# Reading side-chain changes in a minibinder against a Bacillaceae protein

The target is a kanamycin nucleotidyltransferase C-terminal domain-containing protein from Bacillaceae; the sequence shown may be just one domain.

Target sequence: MISKATNIELEWSVKSDVLYTCKVLYDLTNFYEELRETVKEAEELIDLNSLFKDAITDMYEHVYKLFLLSETVTIIAQEARLVAYWAVMSVGLKNKHTFLSSRTMYKECFELDSLSEAFEQRIRGLLSLKTDVQNLKKNVGELWVATLNWAGISKKDLSFL

Starting binder: SEEERKKEIKEEAEKMFKEYKKKNGDGSSESKLKAFKYVLRYLKENGLPPIEAFLFALENYIQ

Predicted complex (target, then binder):
């Protein structure tokens, strides 16, 4: 109510003042609205494909570390969780879904429309406290291959990694 | 051709992996990982790009 009255008074004040003042104030308001819409359109045109490739790159780094650089159960488990994290981020980006929090993302991601083959089973396997090291490595390897197939990434397209 | 060379290298690597499994027996998690690392080194030393070598070795490991 007060905001409507204030807006009406501003418009009436602009009309009762010099015509140039009215046009300048109106043009300035319209400029800010157009600027806001332009920024929104630019944000919608942010290259989600580039962010997706970044997520796949981070996922790959932890797959690599898990298989080649991780020698203890603790480190392997840590890398497996990081693999799961970036796999979930990649499906979020592909589905244009912003997760509410890092704690809820592992529930939110399973509701998304586009997922790699057996995604939920594999993510739950990576996060399971009952999984041994060899099952973790197998699950990570299978998740990685399924992710490449799902994303349509061929061996030729892996140069970005 | 380069693709024929890569194919021959991958075929030899797959043979090496299978022979390693026979020689070291079934089911040892440690011996599978050693075979994976051995095949990966072979592929890299023969000029496969690191990512292609890793992917191929990984595909053999999970089978």
């Amino acid at each position: 109510m007060i905001s409507k009255a204030t807006n009406i008074e501003l418009e009436w004040s602009v009309k009762s003042d010099v015509l140039y003042t009215c046009k300048v104030l109106y043009d300035l308001t319209n400029f800010y609205e157009e600027l806001r819409e332009t920024v929104k359109e630019a944000e919608e045109l942010i290259d989600l494909n580039s962010l997706f490739k970044d997520a796949i790159t981070d996922m790959y780094e932890h797959v690599y570390k898990l298989f080649l650089l991780s020698e203890t159960v603790t480190i392997i488990a840590q890398e497996a969780r990081l693999v799961a994290y970036w796999a979930v981020m990649s499906v979020g980006l592909k589905n244009k879904h912003t997760f509410l929090s890092s704690r809820t993302m592992y529930k939110e991601c399973f509701e998304l429309d586009s997922l790699s083959e057996a995604f939920e089973q594999r993510i739950r396997g990576l996060l399971s406290l009952k999984t041994d090291v060899q099952n973790l490595k197998k699950n990570v390897g299978e998740l990685w291959v399924a992710t490449l197939n799902w994303a349509g990434i061929s061996k030729k397209d892996l140069s970005f990694l | 051709s380069e693709e024929e060379r890569k194919k021959e290298i991958k075929e030899e690597a797959e043979k090496m992996f299978k022979e390693y499994k026979k020689k070291n027996g079934d089911g040892s998690s440690e011996s599978k990982l050693k075979a994976f690392k051995y095949v990966l080194r072979y592929l890299k030393e023969n000029g496969l790009p690191p990512i292609e070598a890793f992917l191929f070795a990984l595909e053999n490991y999970i089978q």

The site is mostly helical. It includes a hydrophobic stretch (Tyr60, Val63, Tyr64, Phe67, Leu68), a mixed polar and nonpolar stretch from Val133 to Leu148, and the loop residues Lys155, Leu158 and Leu161.

All structures and effects on binding here are computational judgments from modelling, not measurements. Each round changes the incumbent, the best design so far. The first incumbent is the 63-residue starting minibinder, which has no reliable placement on the target.

## Round 1: F54L and L55I

What happens when neighbors in binder helix 3 become leucine and isoleucine?

Prediction: The modelled interface deteriorates. Both positions stay hydrophobic, though 54 loses its ring. Neither design docks convincingly, so contacts cannot explain the difference. The start remains the incumbent.

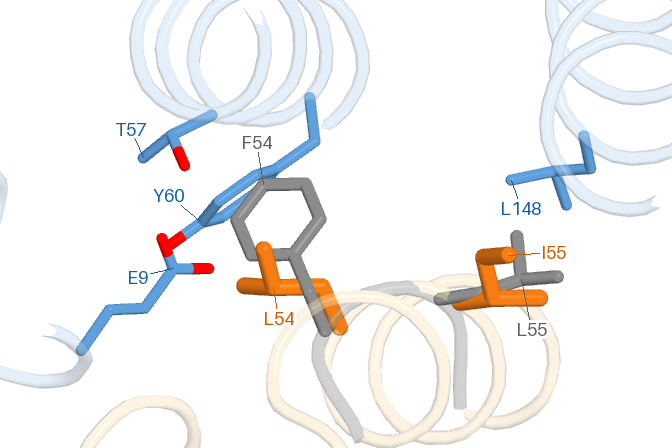
F54L and L55I, with the old binder overlaid on the new pose, by target Glu9, Thr57, Tyr60 and Leu148 (old side chains gray, new orange, target blue). Throughout, dashed lines are the polar contacts of just the one model drawn; only those that persist from model to model count as bonds in the text.

## Round 2: K37I, F54H and I62K

How does the binder fare with helix 2 more hydrophobic and helix 3 more polar?

Prediction: These changes are predicted to weaken binding and are dropped. Helix 3 gives up nonpolar surface at 54 and 62, but the placement stays too uncertain to establish a cause.

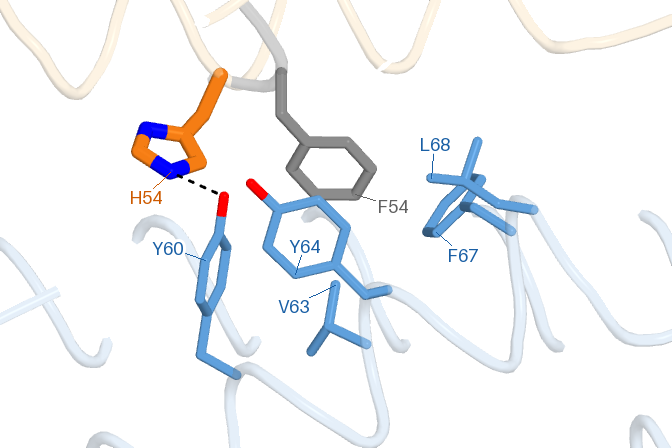
F54H with target Tyr60, Val63, Tyr64, Phe67 and Leu68.

## Round 3: S29L and K44M

What follows from replacing polar residues in helix 2 with nonpolar ones?

Prediction: The result is a predicted loss, and the incumbent stays. The added hydrophobic surface yields no dependable binding geometry to interpret.

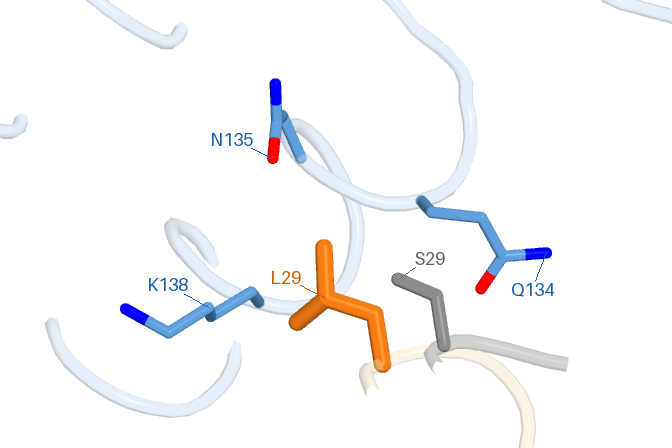
S29L, with the old binder overlaid on the new pose, by target Gln134, Asn135 and Lys138.

## Round 4: S29E and F54L

What does an acid in helix 2 do alongside leucine at 54?

Prediction: The pair is predicted to be harmful and is discarded. With docking still unresolved, the effects of the added charge and the missing ring cannot be separated.

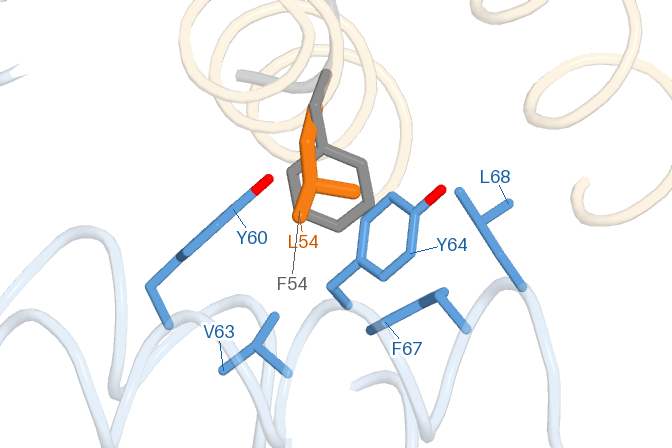
F54L with target Tyr60, Val63, Tyr64, Phe67 and Leu68.

## Round 5: K10V, F54D and L58F

What if helix 1 loses a lysine while helix 3 takes an aspartate and a relocated phenylalanine?

Prediction: The modelled interface deteriorates, leaving the start in place. Aspartate is costly to bury, but without a trustworthy complex that explanation is only a guess.

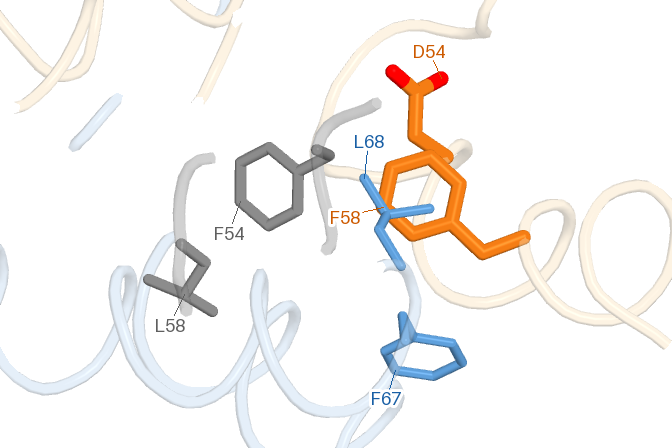
F54D and L58F, with the old binder overlaid on the new pose, by target Phe67 and Leu68.

## Round 6: S28T, L40F and L58V

How does a loop threonine combine with a ring in helix 2 and a shorter side chain in helix 3?

Prediction: The modelled interface improves, and this design becomes the incumbent. The binder now adopts a defined position. Its Phe40 lies against target Tyr64 and Leu68, and its Val58 covers target Gly141, while Thr28 makes no lasting contact.

A ring suits the broad hydrophobic patch, and glycine, having no side chain, lets a compact residue approach the target helix closely. Either may contribute, but the changes arrive together.

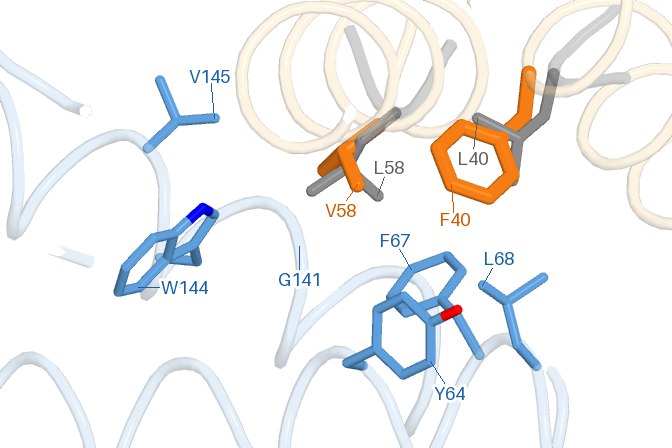
L58V and L40F with target Tyr64, Phe67, Leu68, Gly141, Trp144 and Val145.

## Round 7: F40V and F54A

What happens when both phenylalanines give way to small aliphatic residues?

Prediction: A large predicted loss follows, so both rings stay. In the incumbent, binder Phe54 nestles among target Tyr60, Val63, Tyr64, Phe67 and Leu68, with Phe40 sharing Tyr64 and Leu68. The variant no longer docks reliably, probably because valine and alanine leave too much of this patch uncovered.

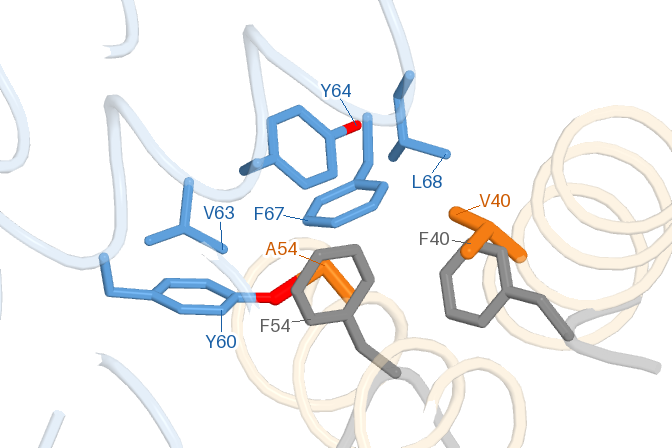
F54A and F40V with target Tyr60, Val63, Tyr64, Phe67 and Leu68.

## Round 8: F54W and V58A

How does helix 3 respond to more bulk at 54 and less at 58?

Prediction: The pair is predicted to weaken binding sharply and is rejected. The defined arrangement, with binder Phe54 in the hydrophobic patch and Val58 over target Gly141, disappears. Tryptophan may crowd the patch, alanine may leave a gap, or both.

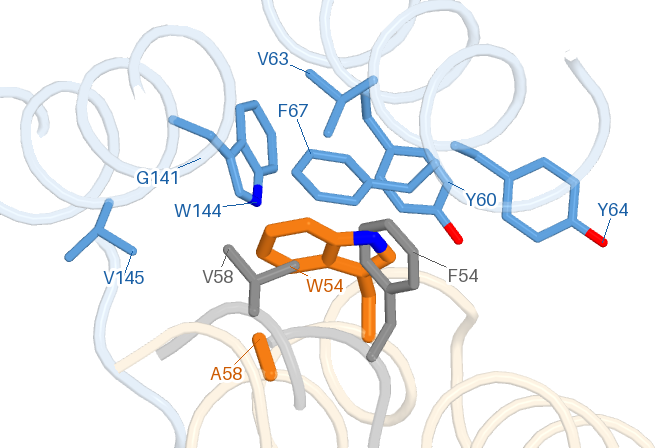
F54W and V58A with target Tyr60, Val63, Tyr64, Phe67, Gly141, Trp144 and Val145.

## Round 9: I51P and V58I

What comes of a proline near the beginning of helix 3 and an extra carbon at 58?

Prediction: The modelled interface improves greatly, giving a new incumbent. Binder Pro51 meets the same target residues as isoleucine did: Tyr60, Leu158 and Leu161. Ile58 still covers Gly141 and now reaches target Phe67. Elsewhere, binder Glu3 gains a salt bridge to target Lys156.

Proline is often comfortable in a helix's first turn and may stiffen it, while isoleucine probably fills more space between the target helices. Their separate contributions are unknown.

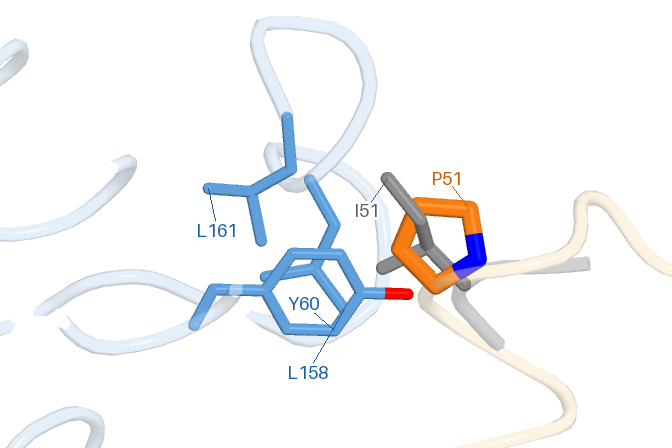
I51P with target Tyr60, Leu158 and Leu161.

## Round 10: E3K, F54M and I58A

What does a charge reversal in helix 1 do together with methionine and alanine in helix 3?

Prediction: This set is predicted to be very harmful and is dropped. No credible docking survives. Lysine at 3 could repel target Lys156, which the glutamate paired with. Methionine lacks the flat ring that fitted the Tyr64 patch, and alanine is probably too short to span target Phe67 and Gly141. Any of these could matter.

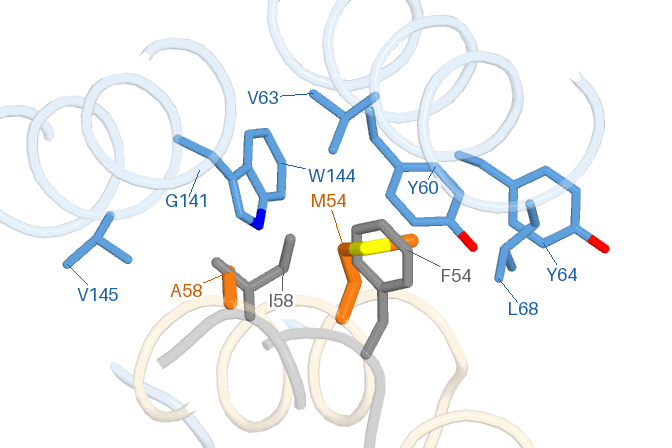
F54M and I58A with target Tyr60, Val63, Tyr64, Leu68, Gly141, Trp144 and Val145.

## Round 11: F54K and I62L

How does lysine at 54 fare alongside an isomer swap near the end of helix 3?

Prediction: The modelled interface deteriorates severely, and the incumbent holds. Binder Ile62 had rested against target Gly141, Glu142 and Val145, but the variant has no settled position. Putting a charge into the hydrophobic patch that held Phe54 is the likelier cause, although I62L is never tested alone.

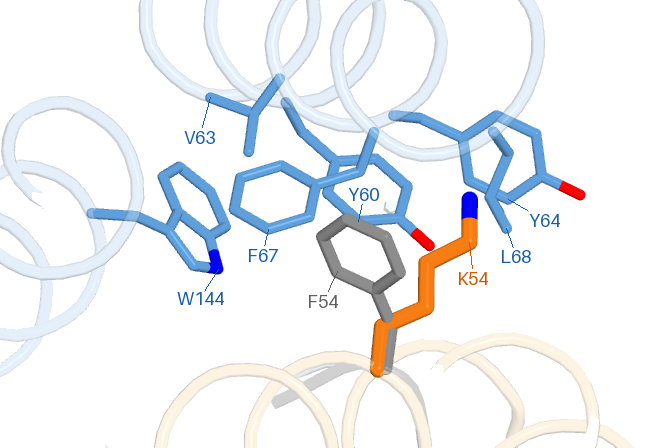
F54K, with the variant overlaid on the earlier design's pose, by target Tyr60, Val63, Tyr64, Phe67, Leu68 and Trp144.

## Round 12: P51A and F54L

What happens when alanine and leucine replace these helix 3 rings?

Prediction: The pair is predicted to be harmless, with no clear gain, so the incumbent stays. Binder Ala51 keeps proline's partners and adds a backbone hydrogen bond to target Tyr60. Leu54 retains target Tyr60, Val63 and Tyr64 but loses Phe67 and Leu68. Binder Leu33 settles against target Lys137, while binder Lys37 leaves Leu68.

These shifts may offset each other. Leucine at 54 is tolerable here, although it featured in predicted losses in rounds 1 and 4, on a different background.

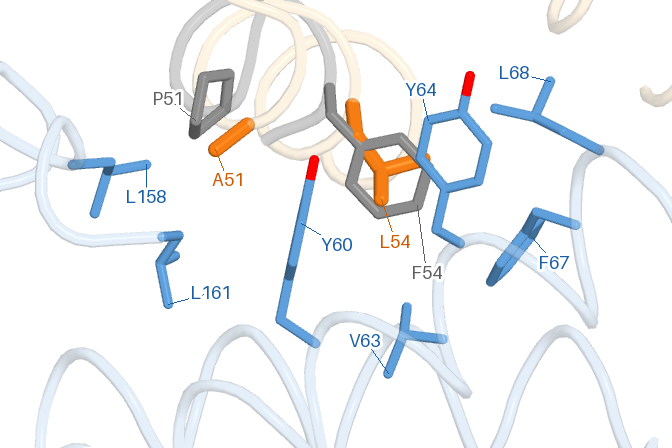
F54L and P51A with target Tyr60, Val63, Tyr64, Phe67, Leu68, Leu158 and Leu161.

## Round 13: L55M and I58L

What is the effect of reshaping hydrophobic side chains in the middle of helix 3?

Prediction: The changes are predicted to weaken binding and are not kept. Binder Met55 adds target Val145 to leucine's partners, Leu148, Lys155 and Leu158. Leu58 adds target Trp144 to Phe67 and Gly141. However, binder Pro51 pulls away from target Tyr60 and Leu158, and the Glu3 salt bridge breaks.

The new shapes may shift the helix, so that local additions cost contacts farther away.

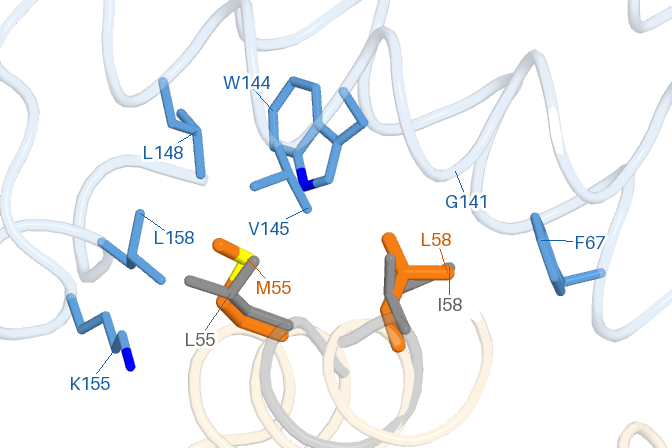
L55M and I58L with target Phe67, Gly141, Trp144, Val145, Leu148, Lys155 and Leu158.

## Round 14: S29E and K32M

What follows when the beginning of helix 2 gains an acid and loses a base?

Prediction: This is a predicted gain, and the variant becomes the incumbent. Binder Ser29 had contacted target Gln134; Glu29 instead leans on target Val133 and forms a salt bridge with Lys137. Met32 only grazes Gln134, where lysine had no stable partner. Binder Gly27 also gains a backbone hydrogen bond to Gln134, and Ile62 reaches target Lys138.

A more negative binder surface plausibly suits these target lysines, and both changes contribute to that shift. S29E also appeared in round 4, but with F54L and in a binder lacking a defined position.

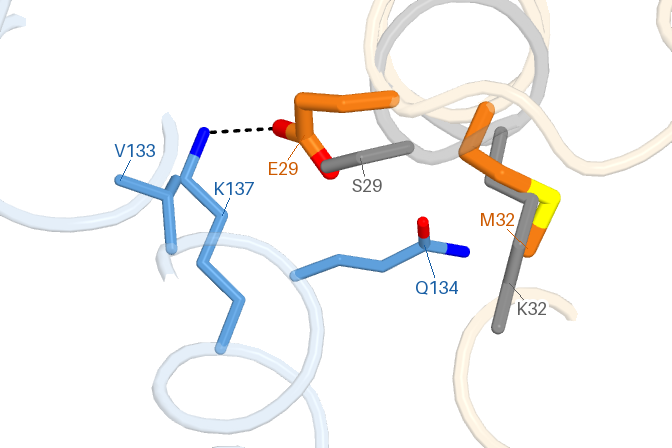
S29E and K32M with target Val133, Gln134 and Lys137.

## Round 15: E29F and P51Q

How do an aromatic residue at 29 and an amide at 51 compare?

Prediction: The modelled interface deteriorates, so Glu29 and Pro51 remain. Binder Phe29 spreads over target Val133, Gln134 and Lys137 but cannot form the salt bridge. Gln51 keeps target Tyr60, Leu158 and Leu161 as partners, bringing a polar group into largely nonpolar surroundings. The lost charge pairing, that mismatch or both may be responsible.

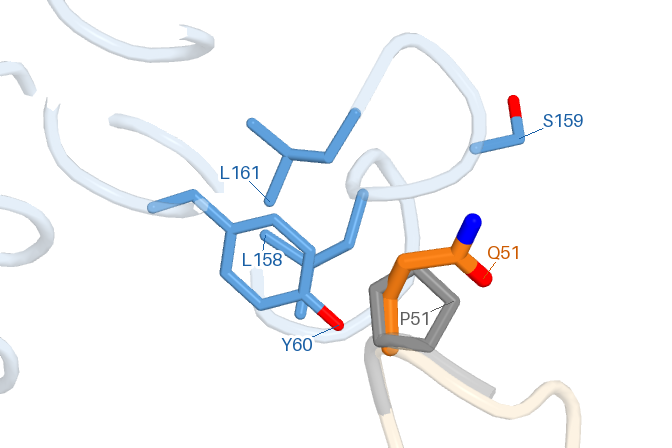
P51Q with target Tyr60, Leu158, Ser159 and Leu161.

## Round 16: K10Y and M16L

What do tyrosine and leucine do in helix 1?

Prediction: They are predicted to weaken binding greatly and are discarded. Neither original residue touches the target consistently, yet the variant loses its reliable placement. The contacts offer no explanation; an effect on the binder's own fold is possible.

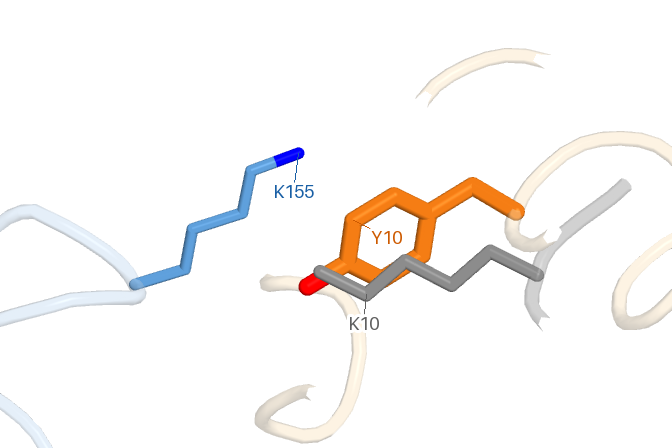
K10Y with target Lys155.

## Round 17: M16L, L33S and P50K

What happens with leucine in helix 1, serine in helix 2 and lysine at the start of helix 3?

Prediction: The modelled interface is essentially unchanged, and the incumbent stays. Binder position 16 remains without a steady partner. Leu33 had brushed target Phe67 and Lys137, while serine brushes only Lys137. Lys50 lies against target Tyr64, replacing proline's faint contact with Tyr60.

These positions seem peripheral. Because M16L is tolerated here, K10Y becomes the stronger suspect in round 16.

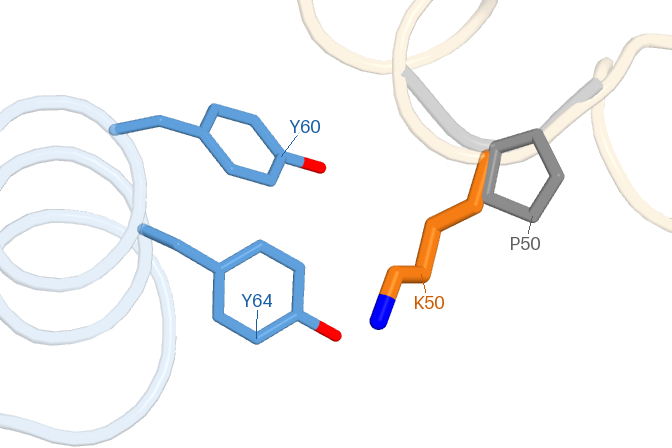
P50K with target Tyr60 and Tyr64.

## The resulting design

The best design comes from round 14 and carries S28T, S29E, K32M, L40F, I51P and L58I. Its interface is confidently modelled, and it is predicted to bind far more strongly than the start.

Final sequence: SEEERKKEIKEEAEKMFKEYKKKNGDGTEESMLKAFKYVFRYLKENGLPPPEAFLFAIENYIQ

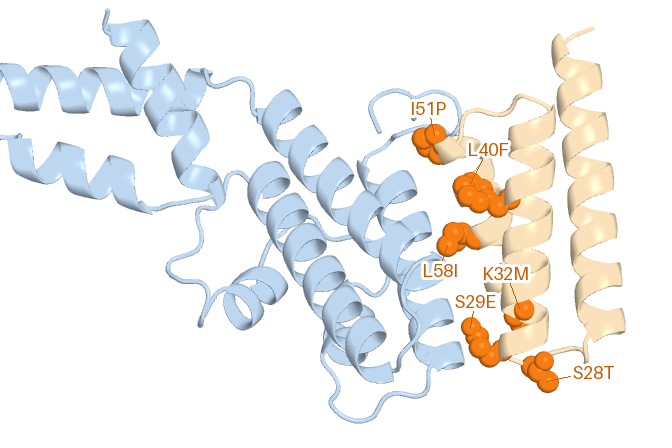
The final complex, with the target pale blue, the binder pale orange and side chains that differ from the start as orange spheres.

## What this target wants from a binder

The predictions favor a hydrophobic center, with binder Phe36, Phe40 and Phe54 covering the patch around target Tyr64, Phe67 and Leu68, flanked by Lys37 and Tyr61. Position 54 takes phenylalanine or, in one setting, leucine. Along helix 3, they favor a compact residue such as proline at 51 by target Tyr60, Leu158 and Leu161, leucine at 55 by Leu148, and isoleucines at 58 and 62 over Gly141.

At the rim, they favor acids facing target lysines: binder Glu29 with Lys137 and Glu59 with Lys155. The backbone of binder Gly27 adds a hydrogen bond to target Gln134.

Since every round combines changes, the cautions are inferences. The predictions argue against charged, very small or oversized residues at 54, alanine at 58, tyrosine at 10, and extra hydrophobic contact bought at the cost of a salt bridge or the fit elsewhere.